# Substitutions in a minibinder against an HTH luxR-type domain-containing protein

The target was an HTH luxR-type domain-containing protein from Hymenobacteraceae, or possibly one domain of it.

Target sequence: MEQIYPSKEALATPKYLNVSTQLSLTKRETEILKLITDEYSSLEIAETLSISLKTVDTHRKSLIRKTGARNIVGLVKFALHFSIAKW

Starting binder sequence: MDPIEKALEAQLERMNRFEKEAEEAIKNGASKEEAEAMLEDYANQLVVFKKIFDQLKDPKKRERLKKKFKKEMLKHLGGLDKLEEMIDKLQ

Structure prediction before any mutation:
């Protein structure tokens, strides 16, 4: 999991680095994170995954807690960092 | 040049402008609410870059462009962090 860890610029990112090795995103959480990165609204995520808006909200809150993000920008940063680190 | 590659370069220029505009607005007295909105807009520009990139289907071209753009994308993720820290200092 840590083998493509960017050491220079991404280390300016906040606290998700402290928990990155301990993160165990569920399959559903990973799907939702990807859809957030694609700018899907909560309604669009709910429709795409065939789940309720409340369930989407629960997953978003779980993602915020697990990543250490403070807001949607933090969640987007984490999703992009995870993807780009593998480049 | 591949039209997608050209679009990616143009999007990087947009991302640079968004970062600069947000930083200048904060320095010139933007409210915390205004600065947070600009930060979200900037973050969205990084997402747009990724969406354009994901249109690339050729595996060899994808690998080459990953190497070409990786450092600058990581730099922009750091730019989001810098702006967040500046905003945290606002009332």
């Amino acid at each position: 999991m840590e083998q493509i860890y960017p050491s220079k610029e991404a280390l300016a990112t906040p606290k998700y680095l402290n928990v990155s090795t301990q993160l165990s995103l569920t399959k559903r959480e990973t799907e939702i994170l990807k859809l957030i990165t694609d700018e899907y609204s909560s309604l669009e995520i709910a429709e795409t995954l065939s789940i309720s808006l409340k369930t989407v909200d629960t997953h978003r809150k779980s993602l915020i807690r697990k990543t250490g993000a403070r807001n949607i920008v933090g969640l987007v940063k984490f999703a992009l960092h995870f993807s780009i680190a593998k480049w | 040049m591949d039209p997608i590659e050209k679009a990616l370069e143009a999007q990087l220029e947009r991302m640079n402008r968004f970062e600069k505009e947000a930083e200048e607005a904060i320095k010139n007295g933007a409210s915390k609410e205004e600065a947070e909105a600009m930060l979200e807009d900037y973050a969205n520009q990084l997402v747009v870059f990724k969406k354009i990139f994901d249109q690339l289907k050729d595996p060899k071209k994808r690998e080459r462009l990953k190497k070409k753009f990786k450092k600058e994308m990581l730099k922009h993720l750091g730019g989001l962090d810098k702006l967040e820290e500046m905003i945290d200092k606002l009332q």

All structures and effects described here came from computational prediction, and none was confirmed by experiment.

## Positions along binder helices 2 and 3

The first candidate, Glu40Gln in helix 2, was predicted to be neutral. The starting design had no reliable placement on the target, whereas the new glutamine lay against target Ile72 and Val73. These contacts brought no clear advantage, and the starting design remained the template, the best design so far on which each candidate was built.

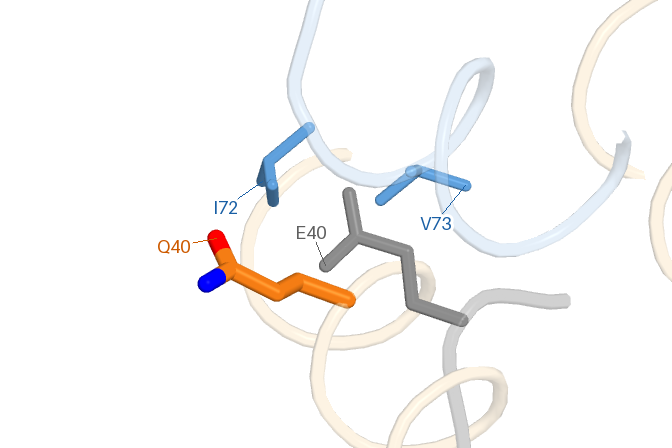
Glu40Gln is shown with the old side chain in gray, the new one in orange, and target Ile72 and Val73 in blue. Here and below, any dashes link polar atoms that lie close in one sampled model; a bond that most other predictions lack is treated as absent in the text.

Lys66Ile, in helix 3, left predicted binding about the same. Exchanging a positive charge for a branched hydrophobic group did not resolve how the binder sat on the target, and the substitution was not kept.

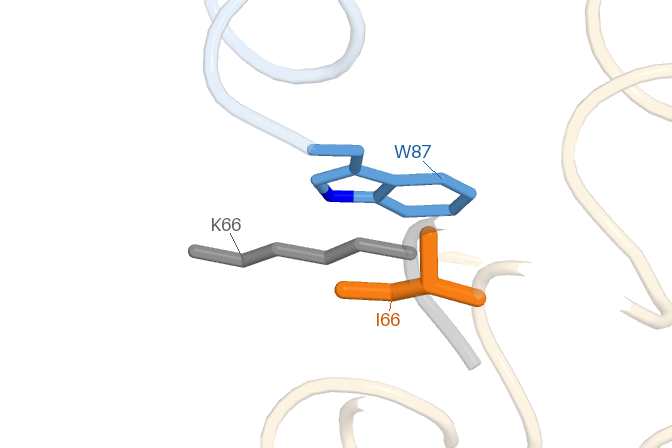
Lys66Ile is shown with target Trp87.

A candidate combining Lys71Arg, Leu74Arg and Leu77Glu in helix 3 was a poorer predicted binder than the template. Neither design docked in a trustworthy way, so contacts could not explain the decline. Replacing two leucines with charged residues may have removed useful hydrophobic surface.

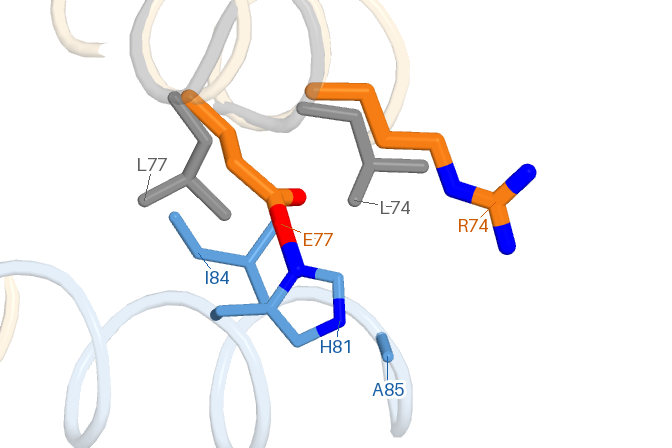
Leu77Glu and Leu74Arg are shown with target His81, Ile84 and Ala85, with the old binder superimposed on the new pose.

Leu77Arg alone was inferior by the score. The binding mode again stayed uncertain before and after. Both a negative and a positive residue at binder position 77 had now appeared in poorer candidates, which suggested a preference for a nonpolar side chain there.

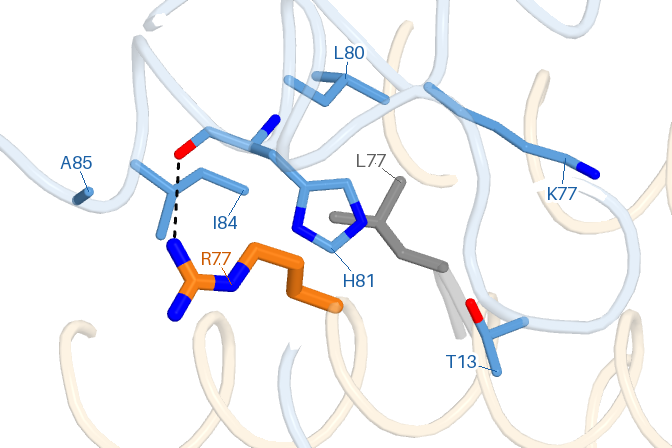
Leu77Arg is shown with target residues including Lys77, Leu80, His81 and Ile84.

With Asn44Phe and Val47Pro in helix 2 and Lys66Gln in helix 3, the design was predicted to bind better. It also took up a well-defined position, which the starting design had lacked. Binder Phe44 rested on target Ile72 and Val76, Pro47 on target Glu39, Val76 and Leu80, and Gln66 on target Trp87. An aromatic ring and a compact proline plausibly suited this largely nonpolar surface, although the gain could not be assigned to any one substitution. All three were carried forward in the new template.

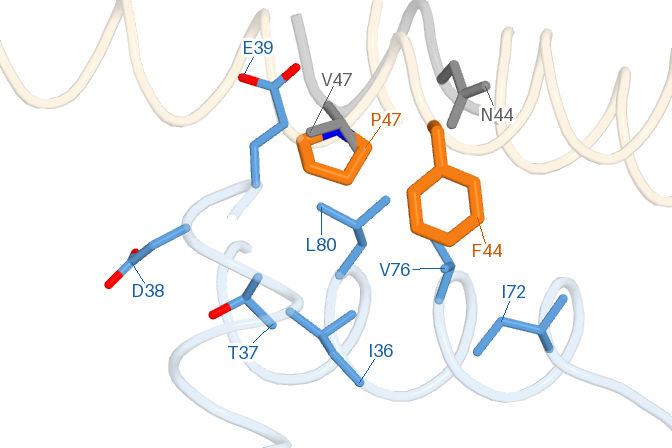
Val47Pro and Asn44Phe are shown with target residues including Thr37, Glu39, Ile72, Val76 and Leu80.

## The target's nonpolar surface and its basic residues Arg70 and Lys77

Together, Glu40Gln, Leu46Trp and Glu84Tyr were predicted to be strongly deleterious. In the template, binder Glu40 touched target Ile72 and Val73, Leu46 touched target Leu80, and Glu84 in helix 3 formed a salt bridge with target Lys77. The candidate had no dependable binding mode. Loss of the charge pair or crowding by the large tryptophan could each have contributed.

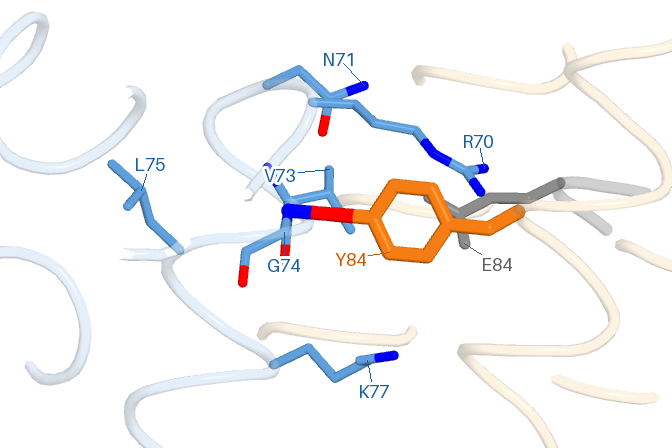
Glu84Tyr is shown with target residues including Arg70, Asn71, Val73 and Lys77.

The helix 3 substitutions Gln66Phe, Glu84Leu and Asp88Gln gave a much poorer predicted binder. Gln66 had lain against target Trp87, while Glu84 and Asp88 had paired with target Lys77 and Arg70, respectively. The complex was no longer well defined, perhaps because neither leucine nor glutamine could offer a negative charge to these basic residues.

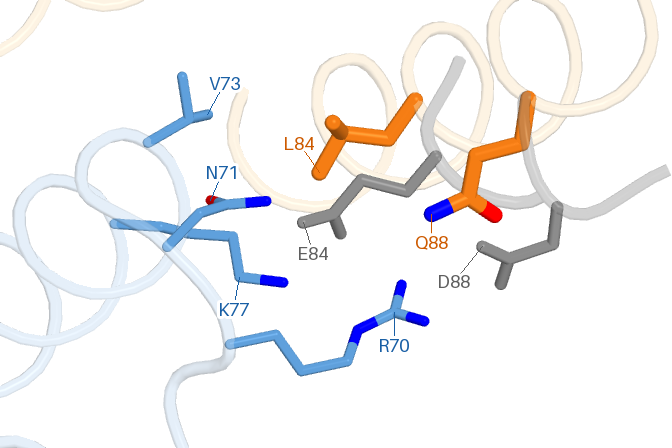
Glu84Leu and Asp88Gln are shown with target Arg70, Asn71, Val73 and Lys77.

Leu46Tyr, in helix 2, was predicted to bind worse than the template. The original leucine made a hydrophobic contact with target Leu80, and with tyrosine the placement of the binder became uncertain. Taken with the earlier tryptophan candidate, this suggested that the site accommodated an aliphatic side chain more readily than a bulky ring.

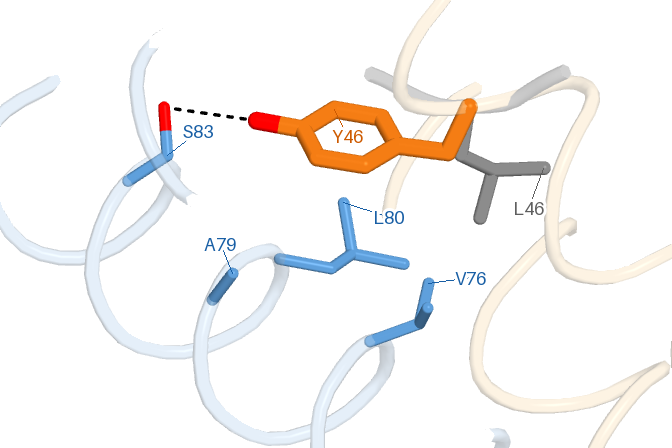
Leu46Tyr is shown with target Val76, Ala79, Leu80 and Ser83.

Phe53Tyr, farther along helix 2, was about equal to the template by the score. Either ring lay against target Trp87, so the added hydroxyl appeared to be tolerated. Elsewhere, binder Lys50 gained a hydrogen bond to the backbone of target Thr37, and binder Lys51 gained packing and a salt bridge with target Glu39. The extra contacts did not translate into a better prediction, and the template kept Phe53.

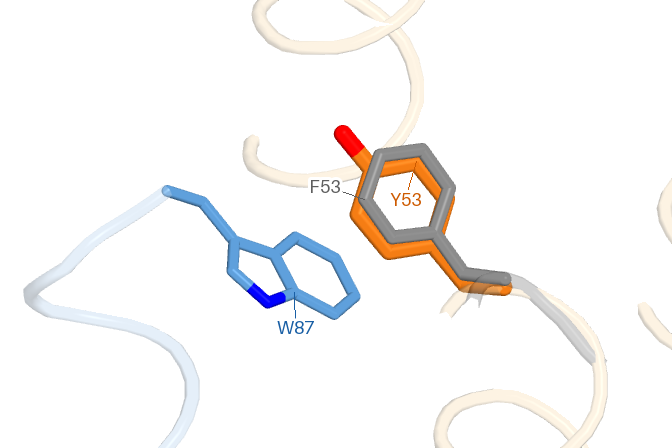
Phe53Tyr is shown with target Trp87.

The single substitution Glu84Lys was predicted to be highly deleterious. It replaced the acidic partner of target Lys77 with a like charge, and the binder no longer docked reliably. The likely cause was that an attraction had become a repulsion. This candidate showed that a change at binder position 84 alone could upset the modelled interface.

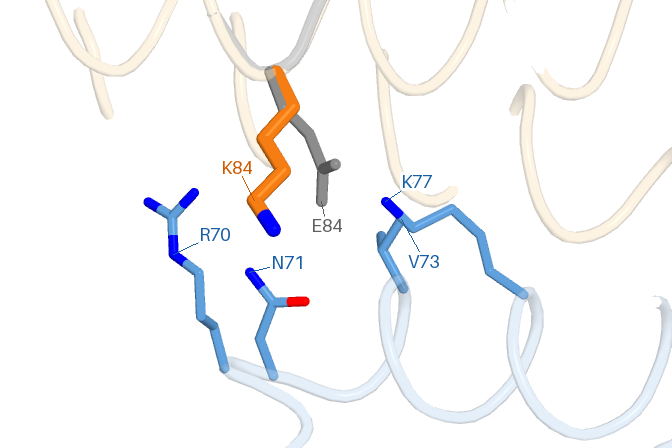
Glu84Lys is shown with target Arg70, Asn71, Val73 and Lys77, with the variant superimposed on the earlier design's pose.

A candidate carrying Glu40Gln, Lys70Asn and Glu84Asn was far inferior by the score. In the template, binder Lys70 reached from helix 3 to lie along target Trp87 and to hydrogen-bond with the backbone of target Ala85 and Trp87. The shorter asparagine probably could not do the same, and a neutral Asn84 could not keep the salt bridge to target Lys77. No credible arrangement emerged for the candidate, and the three effects could not be separated.

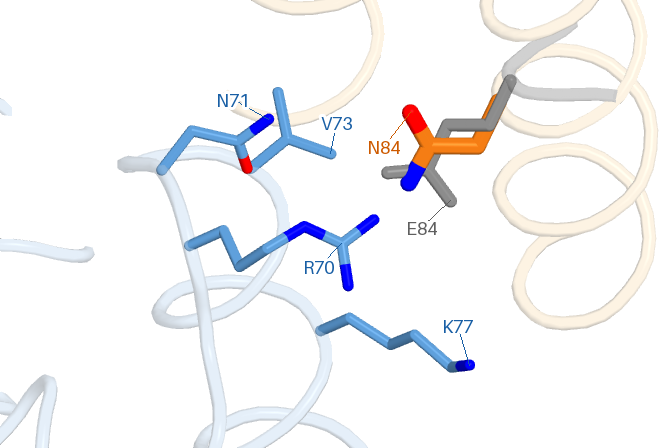
Glu84Asn is shown with target Arg70, Asn71, Val73 and Lys77.

Phe44Ile, Val48Asn and Asp88Tyr jointly produced a poorer predicted binder. Phe44 had covered target Ile72 and Val76, Val48 had touched target Glu39, and Asp88 had paired with target Arg70. The candidate's position on the target was unresolved. Losing the aromatic ring or the salt bridge might account for this, though an effect of Asn48 could not be excluded.

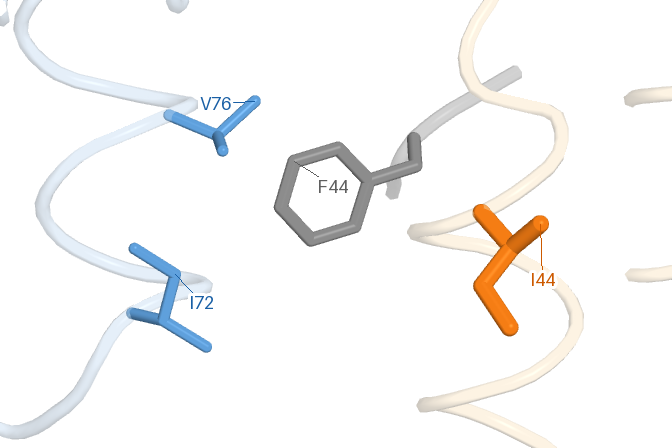
Phe44Ile is shown with target Ile72 and Val76, with the variant superimposed on the earlier design's pose.

With Glu84Asp, the design was predicted to bind worse. The negative charge was preserved, yet the defined complex, with its salt bridge to target Lys77, gave way to an uncertain one. Aspartate is one methylene shorter than glutamate, so reach appeared to matter as well as charge. The penalty was smaller than that for charge reversal.

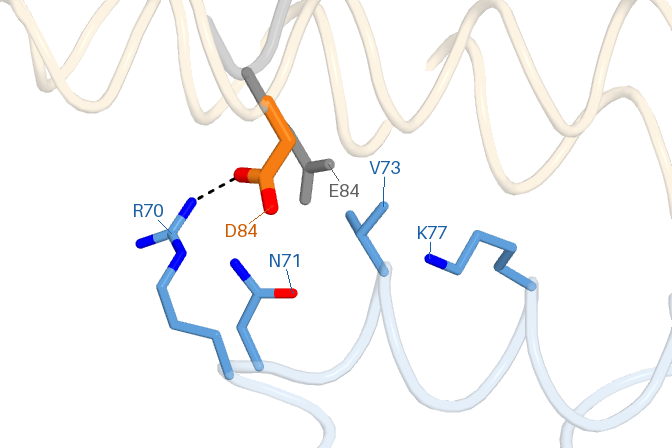
Glu84Asp is shown with target Arg70, Asn71, Val73 and Lys77.

The combination of Leu46Asn, Lys70Leu and Glu84Arg was predicted to be severely deleterious. It put a polar group where leucine had met target Leu80, removed the amine that had bonded to the backbone of target Ala85 and Trp87, and reversed the charge facing target Lys77. The binder could not be placed with confidence. The result resembled that of Glu84Lys, but any of the three substitutions may have contributed.

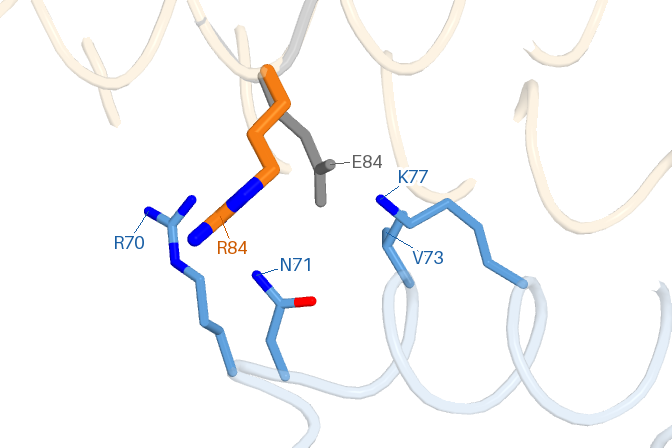
Glu84Arg is shown with target Arg70, Asn71, Val73 and Lys77, with the variant superimposed on the earlier design's pose.

## Binder helix 2 opposite target Glu39 and Ile72

Val48Lys made the design a much better predicted binder. Valine had only rested against target Glu39, whereas lysine formed a salt bridge with it. In addition, binder Phe44 gained a contact with that glutamate, and a close approach between the like charges of binder Asp54 and target Asp38 disappeared. A long, positively charged side chain probably complemented this acidic stretch of the target better than a short nonpolar one. The candidate became the template.

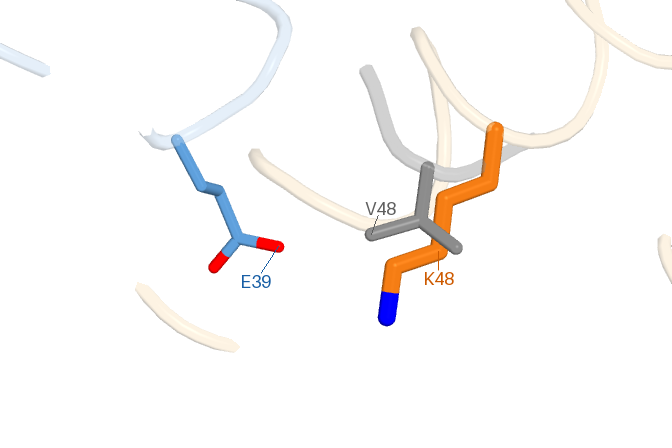
Val48Lys is shown with target Glu39.

Glu40Gln, introduced into this template, was predicted to be beneficial and was carried forward. Glu40 here touched only target Ile72, while Gln40 reached both Ile72 and Val73. A neutral amide is generally less costly to bury against nonpolar residues than a carboxylate. Because the same substitution had been neutral in the starting design, its value seemed to depend on an already organized interface. The two much poorer candidates that contained it had also lost Glu84, which may have masked any benefit.

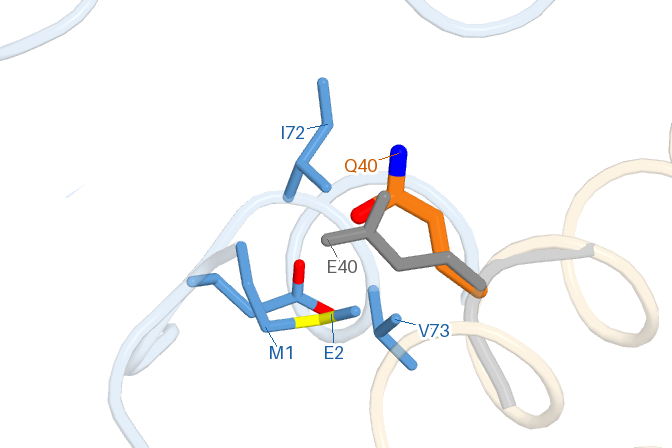
Glu40Gln is shown with target Met1, Glu2, Ile72 and Val73, with the old binder superimposed on the new pose.

A candidate with Phe44Tyr, Lys51Tyr and Asp88Glu was inferior to the template by the score. Phe44 had contacted target Thr37, Glu39, Ile72 and Val76, and tyrosine kept all but Val76. Lys51 had only grazed target Asp38, and Tyr51 found no consistent partner. Glu88 did not maintain the salt bridge of Asp88 with target Arg70, despite having the same charge.

Neighboring contacts shifted as well. Binder Ala43 met target Val76, and binder Leu80 and Glu84 met target Val73, which binder Gln40 no longer touched. The new packing apparently did not compensate for the losses, although no single substitution could be held responsible.

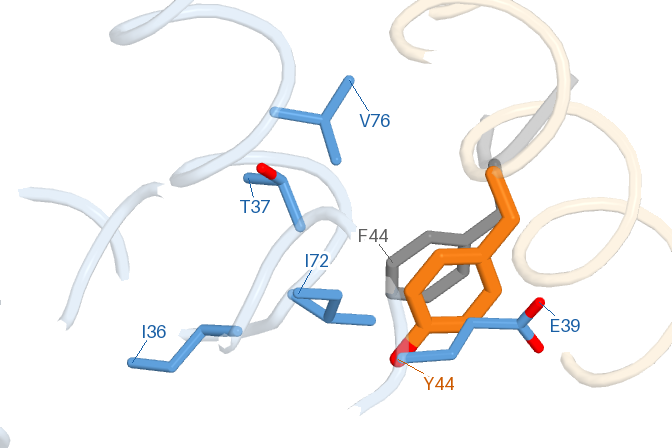
Phe44Tyr is shown with target Ile36, Thr37, Glu39, Ile72 and Val76.

Phe44Leu on its own was predicted to bind far worse. Leucine retained the contact with target Glu39 but lost those with Thr37, Ile72 and Val76, and binder Gln40 again parted from target Val73. Hydrophobicity alone therefore seemed insufficient, and the broad phenyl ring was probably needed to span these two segments of the target. The template kept Phe44.

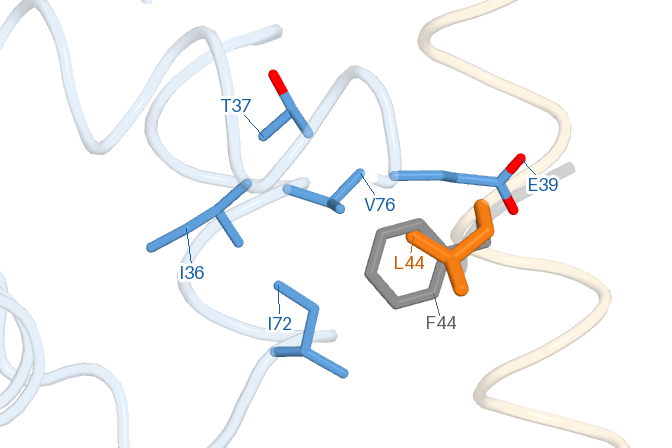
Phe44Leu is shown with target Ile36, Thr37, Glu39, Ile72 and Val76.

## The interface as a whole

The best design overall carried Glu40Gln, Asn44Phe, Val47Pro, Val48Lys and Lys66Gln. It was a far better predicted binder than the starting design, and its interface was modelled with confidence.

Final binder sequence: MDPIEKALEAQLERMNRFEKEAEEAIKNGASKEEAEAMLQDYAFQLPKFKKIFDQLKDPKKRERLQKKFKKEMLKHLGGLDKLEEMIDKLQ

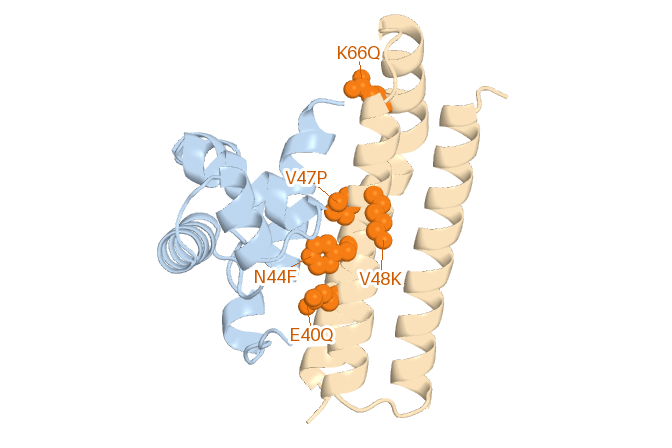
The whole final complex is shown with the target in pale blue, the binder in pale orange, and the side chains that differ from the start as orange spheres.

The predictions favored a binder that covered the target's nonpolar helical surface. On binder helix 2, this meant phenylalanine at position 44, bridging target Thr37 and Glu39 to Ile72 and Val76, along with neutral glutamine at 40 beside target Ile72 and Val73, and leucine at 46 against target Leu80. Binder Pro47 and Gln66 also sat in the interface, although their separate contributions were not established. On helix 3, binder Met73, Leu74 and Leu77 together supplied nonpolar contact with target Leu80, His81 and Ile84. Target Trp87 was surrounded by binder Phe49, Phe53, Gln66, Lys70 and Met73, and position 53 accepted either phenylalanine or tyrosine.

Around this surface, the predictions favored complementary charges. The clearest cases were lysine at binder position 48 for target Glu39 and glutamate at 84 for target Lys77, which also paired with binder Asp81. Aspartate at 88 appeared to suit target Arg70, though it was changed only alongside other residues.

The predictions argued against reversing the charge of binder Glu84 or shortening it, reducing Phe44 to leucine, placing a bulky aromatic residue at position 46, and introducing charge at position 77. Even chemically conservative exchanges were costly at positions 44 and 84, so the target appeared to call for a matching side-chain size as well as matching chemistry.